The target is a RelE/ParE family toxin from a type II toxin-antitoxin system of Maricaulis, possibly a single domain of the protein. The site is a mostly helical surface with a strand along one edge, and the binder is a 115-residue nanobody.

Target sequence: MGRDWRLTPLAEQSLREIARWTIETFGQNQAAAYMNDLIARCSELANGQAFEQNCSQLVDSAMPEDMCFSRCGQHFIVFVRDSDFVTIIEILHARSNLPARLSNLGEK

Starting nanobody: QVQLVESGGALVQPGGSLRLSCAASGFTVRKANTRWYRQAPGKEREWVAGMFPFVDITSYEDSVKGRFTISRDDARNTVYLQMNSLKPEDTAVYYCNVLTATEYWGQGTQVTVSS

This is the structural model for those sequences.
């Protein structure tokens, strides 16, 4: 019995940018498959069935202790989990400066 | 139980318009890749239009660009295909398709464009 999951507005905007870029670069078929991979990973995280790591392993102890990430393709899905929901905070490109990006999310 | 029910197919004259609907139950359309396919007699099923989950980004097969519009009503959990400037070559059975972890298909609705 898994949790439901949801996206923040920041994560939705990132998803929009990913969709636009992948269509332009790889065409509709690959973009749809990649978007489906990202959505499926969110469901797997909500069900506790995907590999995840605590963000505090990459940045100092200023991070919220419950903030985690999981790699899917070329992106990291950053999220928090409570008893009812997994909330996807952001979706970051894997080649970004992940520690810096995570530190900025932790301040918010 | 996932179900997709298409409606709105009809016989129309060339240049006419139709709106197809796909009412979904058992899942949330906003969280899925939603697509329309069509199959003309004697041909293989072909992709027509798609809409990505959560975002308002859509894509279309070249022959329908500018004439067809896919949209989604999240409150009614329904996907639409607005078809304008219909041509005889648009005659086909139109299928609603949803991709989640599993791919789901509706039963199809017949669109016939003829004088």
């Amino acid at each position: 019995m898994g949790r439901d999951w949801r996206l923040t507005p920041l994560a939705e905007q990132s998803l929009r940018e990913i969709a636009r870029w992948t269509i332009e670069t790889f065409g509709q078929n690959q973009a749809a498959a990649y978007m489906n991979d990202l959505i499926a990973r969110c469901s797997e995280l909500a069900n506790g069935q995907a590999f995840e790591q605590n963000c505090s392993q990459l940045v100092d102890s200023a991070m919220p202790e419950d903030m985690c990430f999981s790699r899917c393709g070329q992106h990291f899905i950053v999220f928090v989990r409570d008893s009812d929901f997994v909330t996807i905070i952001e979706i970051l490109h894997a080649r970004s400066n992940l520690p810096a990006r995570l530190s900025n999310l932790g301040e918010k | 139980q996932v179900q997709l029910v298409e409606s709105g197919g009809a016989l129309v004259q060339p240049g006419g318009s139709l709106r197809l609907s796909c009412a979904a139950s058992g899942f949330t359309v906003r969280k899925a890749n939603t697509r329309w396919y069509r199959q003309a007699p004697g041909k293989e099923r072909e992709w027509v239009a798609g809409m990505f989950p959560f975002v308002d980004i859509t894509s279309y097969e070249d022959s329908v660009k500018g004439r067809f519009t896919i949209s989604r009503d999240d409150a009614r959990n329904t996907v639409y295909l607005q078809m304008n400037s219909l041509k005889p070559e648009d005659t086909a059975v139109y299928y609603c398709n949803v991709l989640t972890a599993t791919e789901y298909w509706g039963q199809g609705t017949q669109v016939t464009v003829s004088s």

Residues are numbered sequentially along each chain, not by an antibody scheme. Every structure and binding outcome here is computed rather than measured. Each mutant is made from, and compared with, the baseline, meaning the best design so far.

In the nanobody's CDR1, Asn33 hydrogen-bonds to the backbone of target Ala32. Were the binder to carry Asn33Lys, how would it fare?

Likely far worse than the baseline. No reliable pose emerges, perhaps because a long, charged side chain is hard to accommodate against this helix.

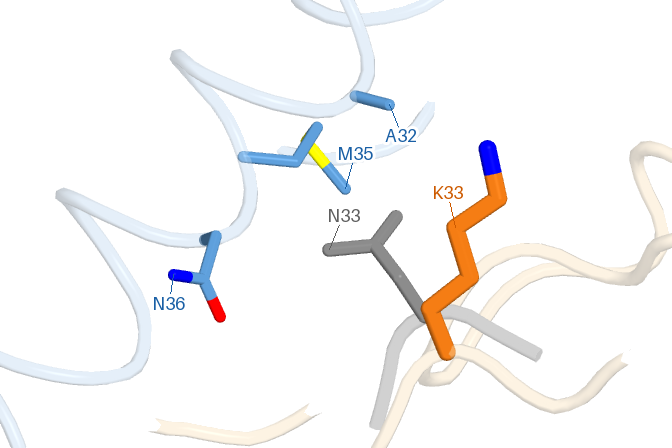
Asn33Lys near target Ala32, Met35 and Asn36, with the old side chain gray, the new one orange and target residues blue. Dashes in these pictures mark polar contacts in a single prediction; a bond that most other predictions lack is treated as absent in the text.

Ile57, in CDR2, rests against target Arg16, Ala19 and Arg20. Does Ile57Val increase binding, decrease it or leave it unchanged?

Predicted binding increases, and this mutant becomes the baseline. Valine keeps the same partners, while binder Ser59 gains contact with target Ile23 and binder Lys31 lets go of target Trp5. The shorter side chain may let CDR2 settle more comfortably.

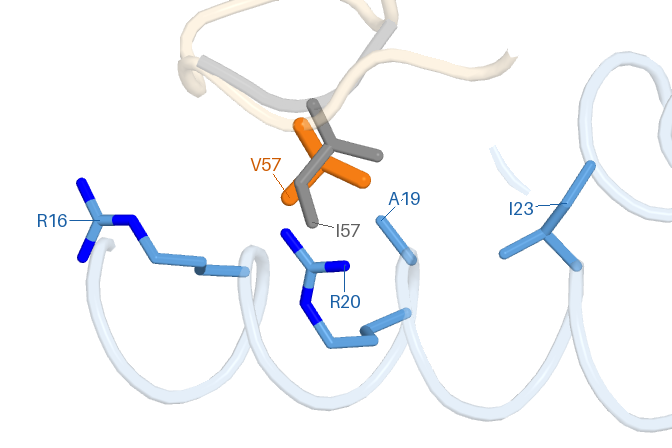
Ile57Val beside target Arg16, Ala19, Arg20 and Ile23.

Phe52, in CDR2, lies against target Ala19, Ile23, Ala31, Ala32 and Met35, while Ala101, in CDR3, grazes target Asn36. Would Phe52Ser with Ala101Gly help or hurt?

The pair is predicted to help, and both mutations are carried forward. Ser52 only brushes target Ala19, Ile23 and Met35, and Gly101 takes over a backbone hydrogen bond to target Asn36 from binder Thr100. Less crowding or a more flexible loop could be responsible, but neither mutation is tested alone.

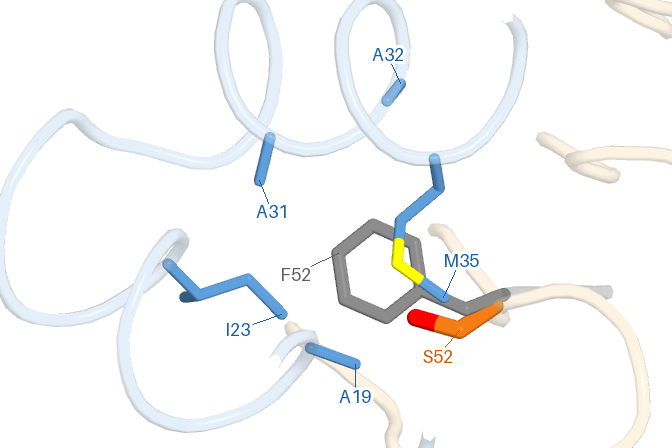
Phe52Ser among target Ala19, Ile23, Ala31, Ala32 and Met35.

Phe54, in CDR2, sits in a hydrophobic patch of target Trp5, Leu7, Leu15 and Ile39. Following Phe54Leu, how does the binder compare?

It is expected to bind comparably, so the baseline stands. Leucine touches the same residues, suggesting that the patch does not require an aromatic ring.

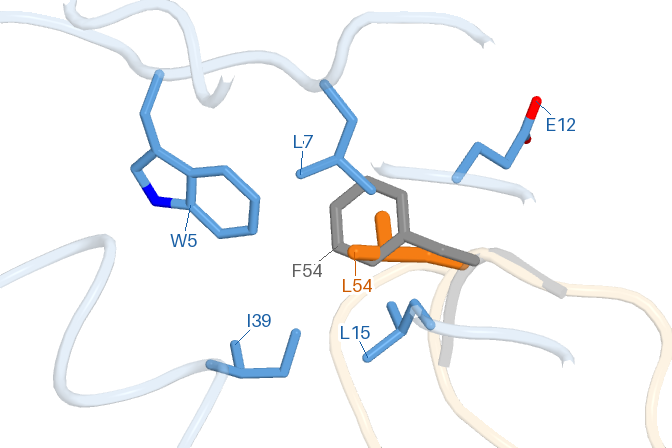
Phe54Leu with target Trp5, Leu7, Leu15 and Ile39.

Arg30, in CDR1, forms a salt bridge with target Glu12, and Val57 rests on target Arg16, Ala19 and Arg20. Would a mutant with Arg30Tyr and Val57Phe beat the baseline?

Probably not; it would fall far short. The pose shifts, with Tyr30 hydrogen-bonding to target Glu12 and Arg16, and Phe57 moving to target Ile23 and Gln28. Binder Lys31 also loses its salt bridge to target Asp4. The missing charge, the added bulk or both may be to blame.

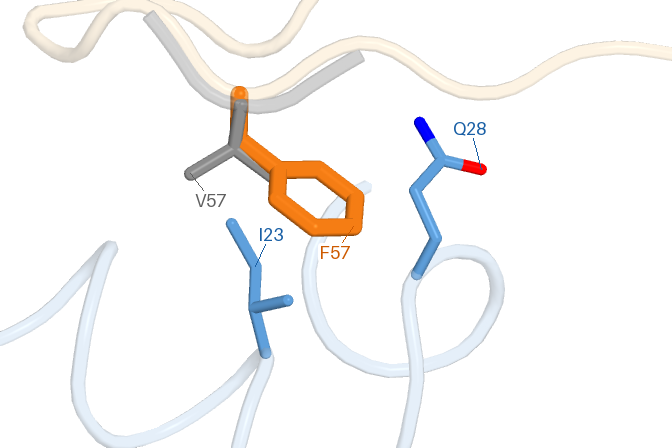
Val57Phe near target Ile23 and Gln28, with the old binder laid onto the new pose.

Phe54 occupies the hydrophobic patch, and Ser59 touches target Ile23. How would the binder fare with Phe54His and Ser59Tyr?

Likely much worse. His54 keeps target Trp5 and Ile39 but loses Leu7 and Leu15, while Tyr59 contacts target Ile23 and Gln28. The salt bridge to target Asp4 disappears. Polar histidine may suit the patch poorly, though the larger tyrosine could also contribute.

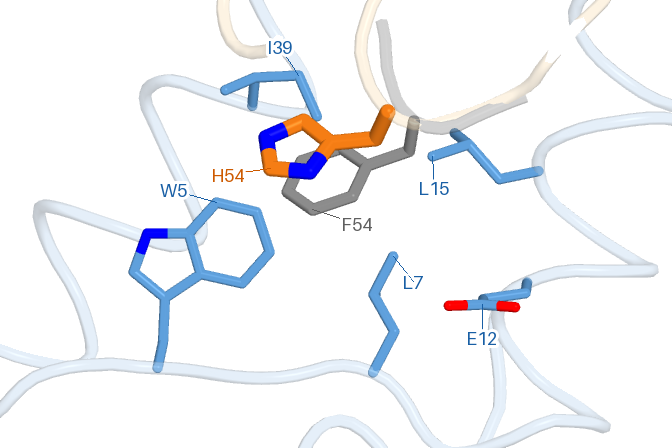
Phe54His with target Trp5, Leu7, Leu15 and Ile39.

Ser52 lightly touches target Ala19, Ile23 and Met35. What effect does Ser52Asp have on binding?

A large predicted decrease. The mutant finds no dependable pose, plausibly because a carboxylate is costly to bury among nonpolar neighbors.

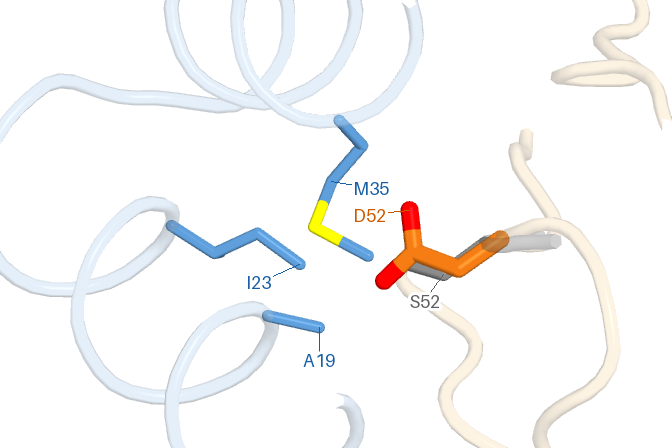
Ser52Asp near target Ala19, Ile23 and Met35.

Thr102, in CDR3, has no consistent contact with the target. Would Thr102Ser help or hurt?

Neither, really, according to the prediction, and threonine stays. Serine makes no lasting contact either, so the lost methyl group probably matters little.

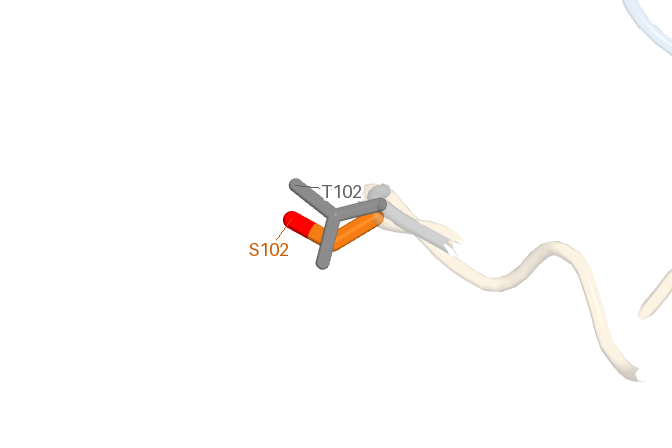
Thr102Ser, with no target residue close enough to draw.

Asn33 touches target Ala32 and hydrogen-bonds to its backbone. After Asn33Tyr, how does the binder compare?

It is predicted to bind better and becomes the baseline. Tyrosine gives up the hydrogen bond but lies against target Ala32 and Met35, and binder Lys31 regains its hydrogen bond to the backbone of target Trp5. The ring probably covers this nonpolar stretch of helix better than asparagine does.

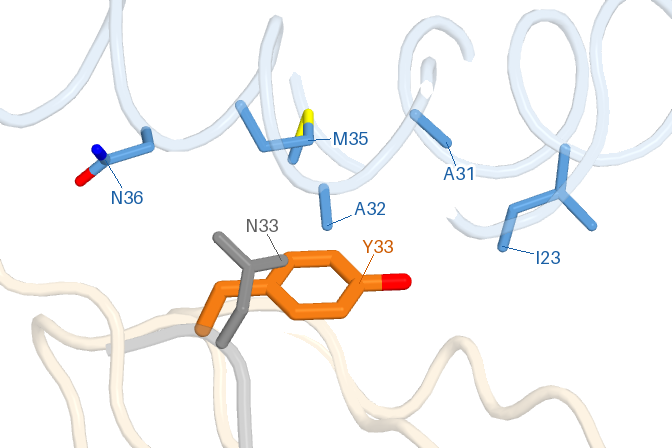
Asn33Tyr beside target Ala31, Ala32, Met35 and Asn36.

In CDR3, Leu99 leans on target Ala32 and Asn36, and the Gly101 backbone hydrogen-bonds to that asparagine. Would Leu99Lys with Gly101Lys outdo the baseline?

Probably not; it would trail by a wide margin. Lys99 makes a backbone hydrogen bond to target Asn36 in place of leucine's packing, and Lys101 only skims target Glu44. The CDR1 salt bridges to target Asp4 and Glu12 vanish, suggesting that the lysines, separately or together, unsettle the wider interface.

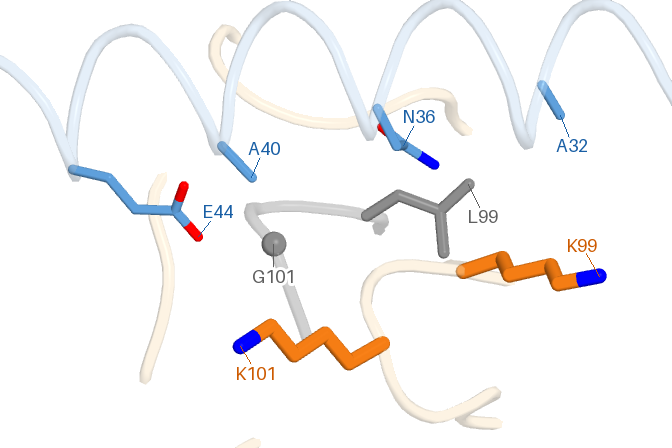
Leu99Lys and Gly101Lys near target Ala32, Asn36, Ala40 and Glu44.

Val55 contacts target Glu12 and Arg16, while Thr100 grazes target Asn36. How would a binder carrying Val55Ser and Thr100Ser fare?

Likely on par with the baseline, which is retained. Ser55 still touches target Arg16, binder Phe54 picks up target Glu12, and Ser100 stays in light contact with target Asn36. Neither branched side chain seems essential.

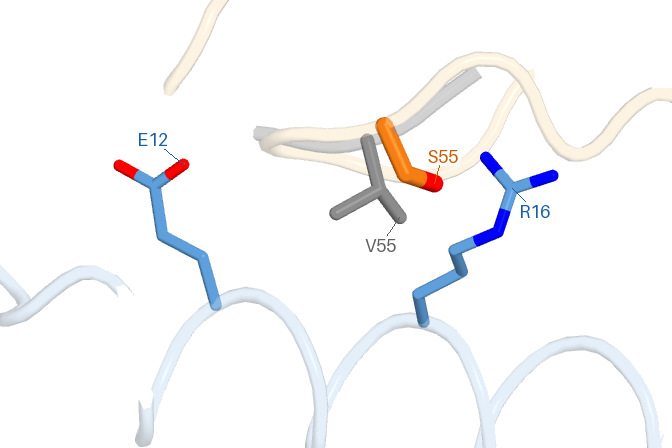
Val55Ser beside target Glu12 and Arg16.

Lys31 forms a salt bridge with target Asp4, touches target Trp5 and hydrogen-bonds to its backbone, while Val55 meets target Glu12 and Arg16. What do Lys31His and Val55Tyr do to binding?

Predicted binding drops sharply. His31 keeps only the packing against target Trp5, and Tyr55 only the contact with target Arg16. Histidine lacks lysine's reach and dependable charge, a plausible cause, although the tyrosine's share is unknown.

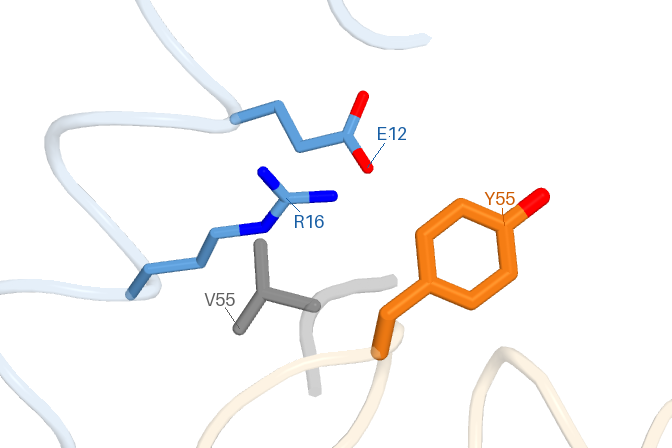
Val55Tyr beside target Glu12 and Arg16.

Val57 nestles against target Arg16, Ala19 and Arg20. Would Val57Ala help or hurt?

It is predicted to hurt. Alanine scarcely reaches those residues. Since valine also outperforms isoleucine, this spot seems to prefer an intermediate size.

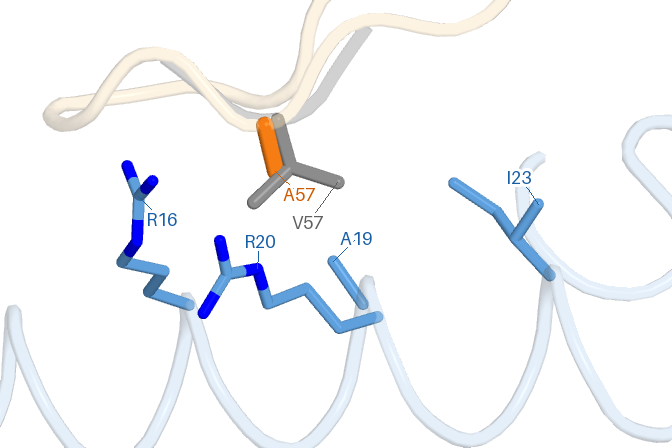
Val57Ala beside target Arg16, Ala19 and Arg20.

Leu99 rests on target Ala32 and Asn36. Following Leu99Pro, how does the binder compare?

It is expected to bind worse. Proline makes a backbone hydrogen bond to target Asn36 but loses leucine's packing, and binder Lys31 leaves target Trp5. Binder Arg35 gains hydrogen bonds to target Gln28 and Asn29, which apparently do not compensate.

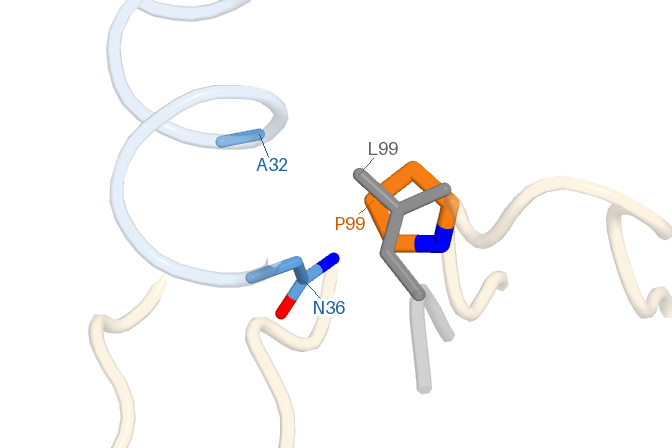
Leu99Pro near target Ala32 and Asn36, with the old binder laid onto the new pose.

Tyr33 covers target Ala32 and Met35. If Tyr33Asp were built, would it beat the baseline?

Probably not; it would fall well short. Aspartate touches only target Ala32. As with lysine here, a charge seems ill suited to the nonpolar surface.

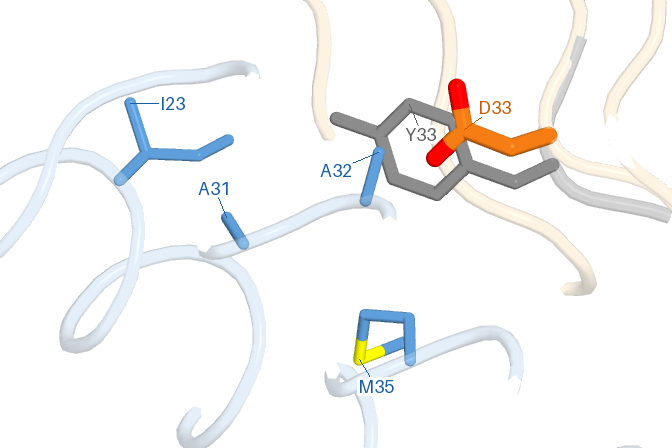
Tyr33Asp near target Ala31, Ala32 and Met35.

Tyr33 lies on target Ala32 and Met35, and Phe54 on target Trp5, Leu7 and Leu15. How would the binder fare with Tyr33Ser and Phe54Asn?

Likely far worse, with no trustworthy pose. Replacing both rings with small polar groups presumably removes too much hydrophobic contact, though their effects cannot be separated.

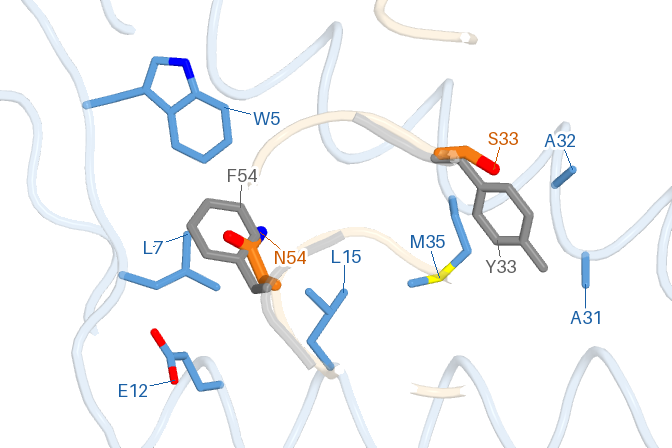
Tyr33Ser and Phe54Asn, laid onto the earlier design's pose, near target Trp5, Leu7, Leu15, Ala32 and Met35.

Phe54 contacts target Trp5, Leu7 and Leu15. Does Phe54Ile raise binding, lower it or leave it alone?

Predicted binding is about unchanged, and phenylalanine stays. Isoleucine keeps target Trp5 and Leu15 and trades Leu7 for Glu12. Like leucine, it appears hydrophobic enough for the patch.

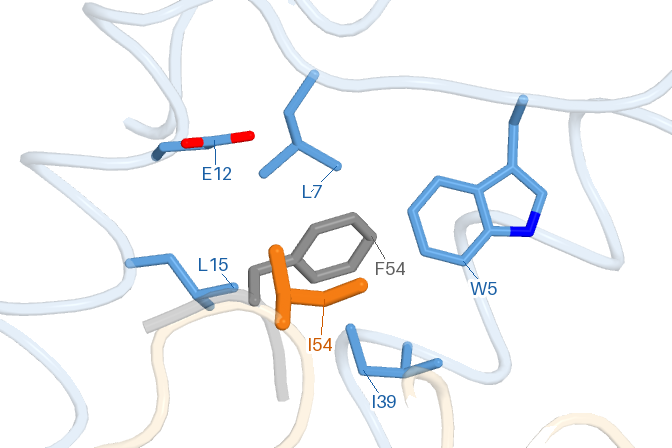
Phe54Ile with target Trp5, Leu7, Glu12 and Leu15.

Tyr33 sets its ring against target Ala32 and Met35. Would Tyr33Phe help or hurt?

It is expected to hurt. Phenylalanine keeps the same partners, though binder Lys31 loses its hydrogen bond to target Trp5. The hydroxyl seems to matter, but the contacts do not show why.

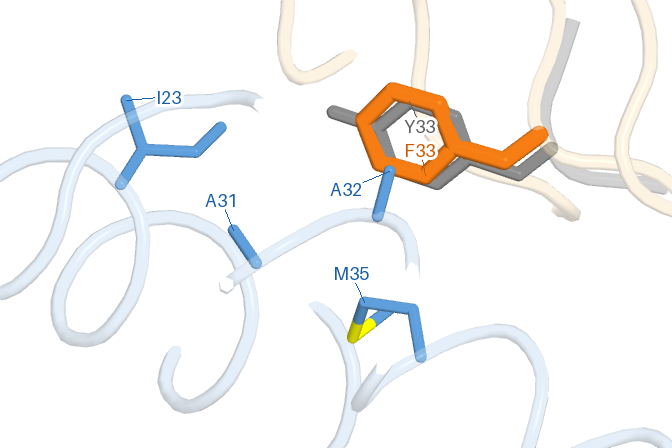
Tyr33Phe near target Ala31, Ala32 and Met35.

The best design overall carries Asn33Tyr, Phe52Ser, Ile57Val and Ala101Gly. It is predicted to bind far better than the starting nanobody, with a confidently modelled interface.

Final sequence: QVQLVESGGALVQPGGSLRLSCAASGFTVRKAYTRWYRQAPGKEREWVAGMSPFVDVTSYEDSVKGRFTISRDDARNTVYLQMNSLKPEDTAVYYCNVLTGTEYWGQGTQVTVSS

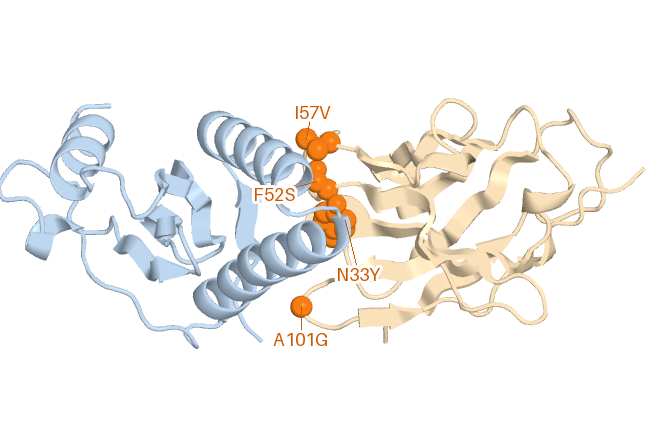
The final complex, with the target pale blue, the binder pale orange and side chains that differ from the start as orange spheres.

What does this target want from a binder?

The predictions favor a hydrophobic core: tyrosine at 33 over target Ala32 and Met35, with Pro53 alongside on target Met35 and Ile39. Phenylalanine, leucine or isoleucine suits 54, against target Trp5 and Leu15. Valine is preferred at 57, against target Arg16, Ala19 and Arg20, and leucine at 99, against target Ala32 and Asn36. Serine at 52 and glycine at 101 are favored as a pair.

Around this core, the favored design pairs binder Arg30, Lys31 and Asp56 with target Glu12, Asp4 and Arg16, respectively, while framework Trp47 holds target Gln28. Positions 55, 100 and 102 appear to tolerate serine.

The predictions argue against charge at 33, aspartate at 52, alanine at 57 and proline at 99. They also disfavor polar residues at 54, a ring at 57, lysines at 99 and 101, and giving up the CDR1 salt bridges, though that evidence comes only from combined mutations.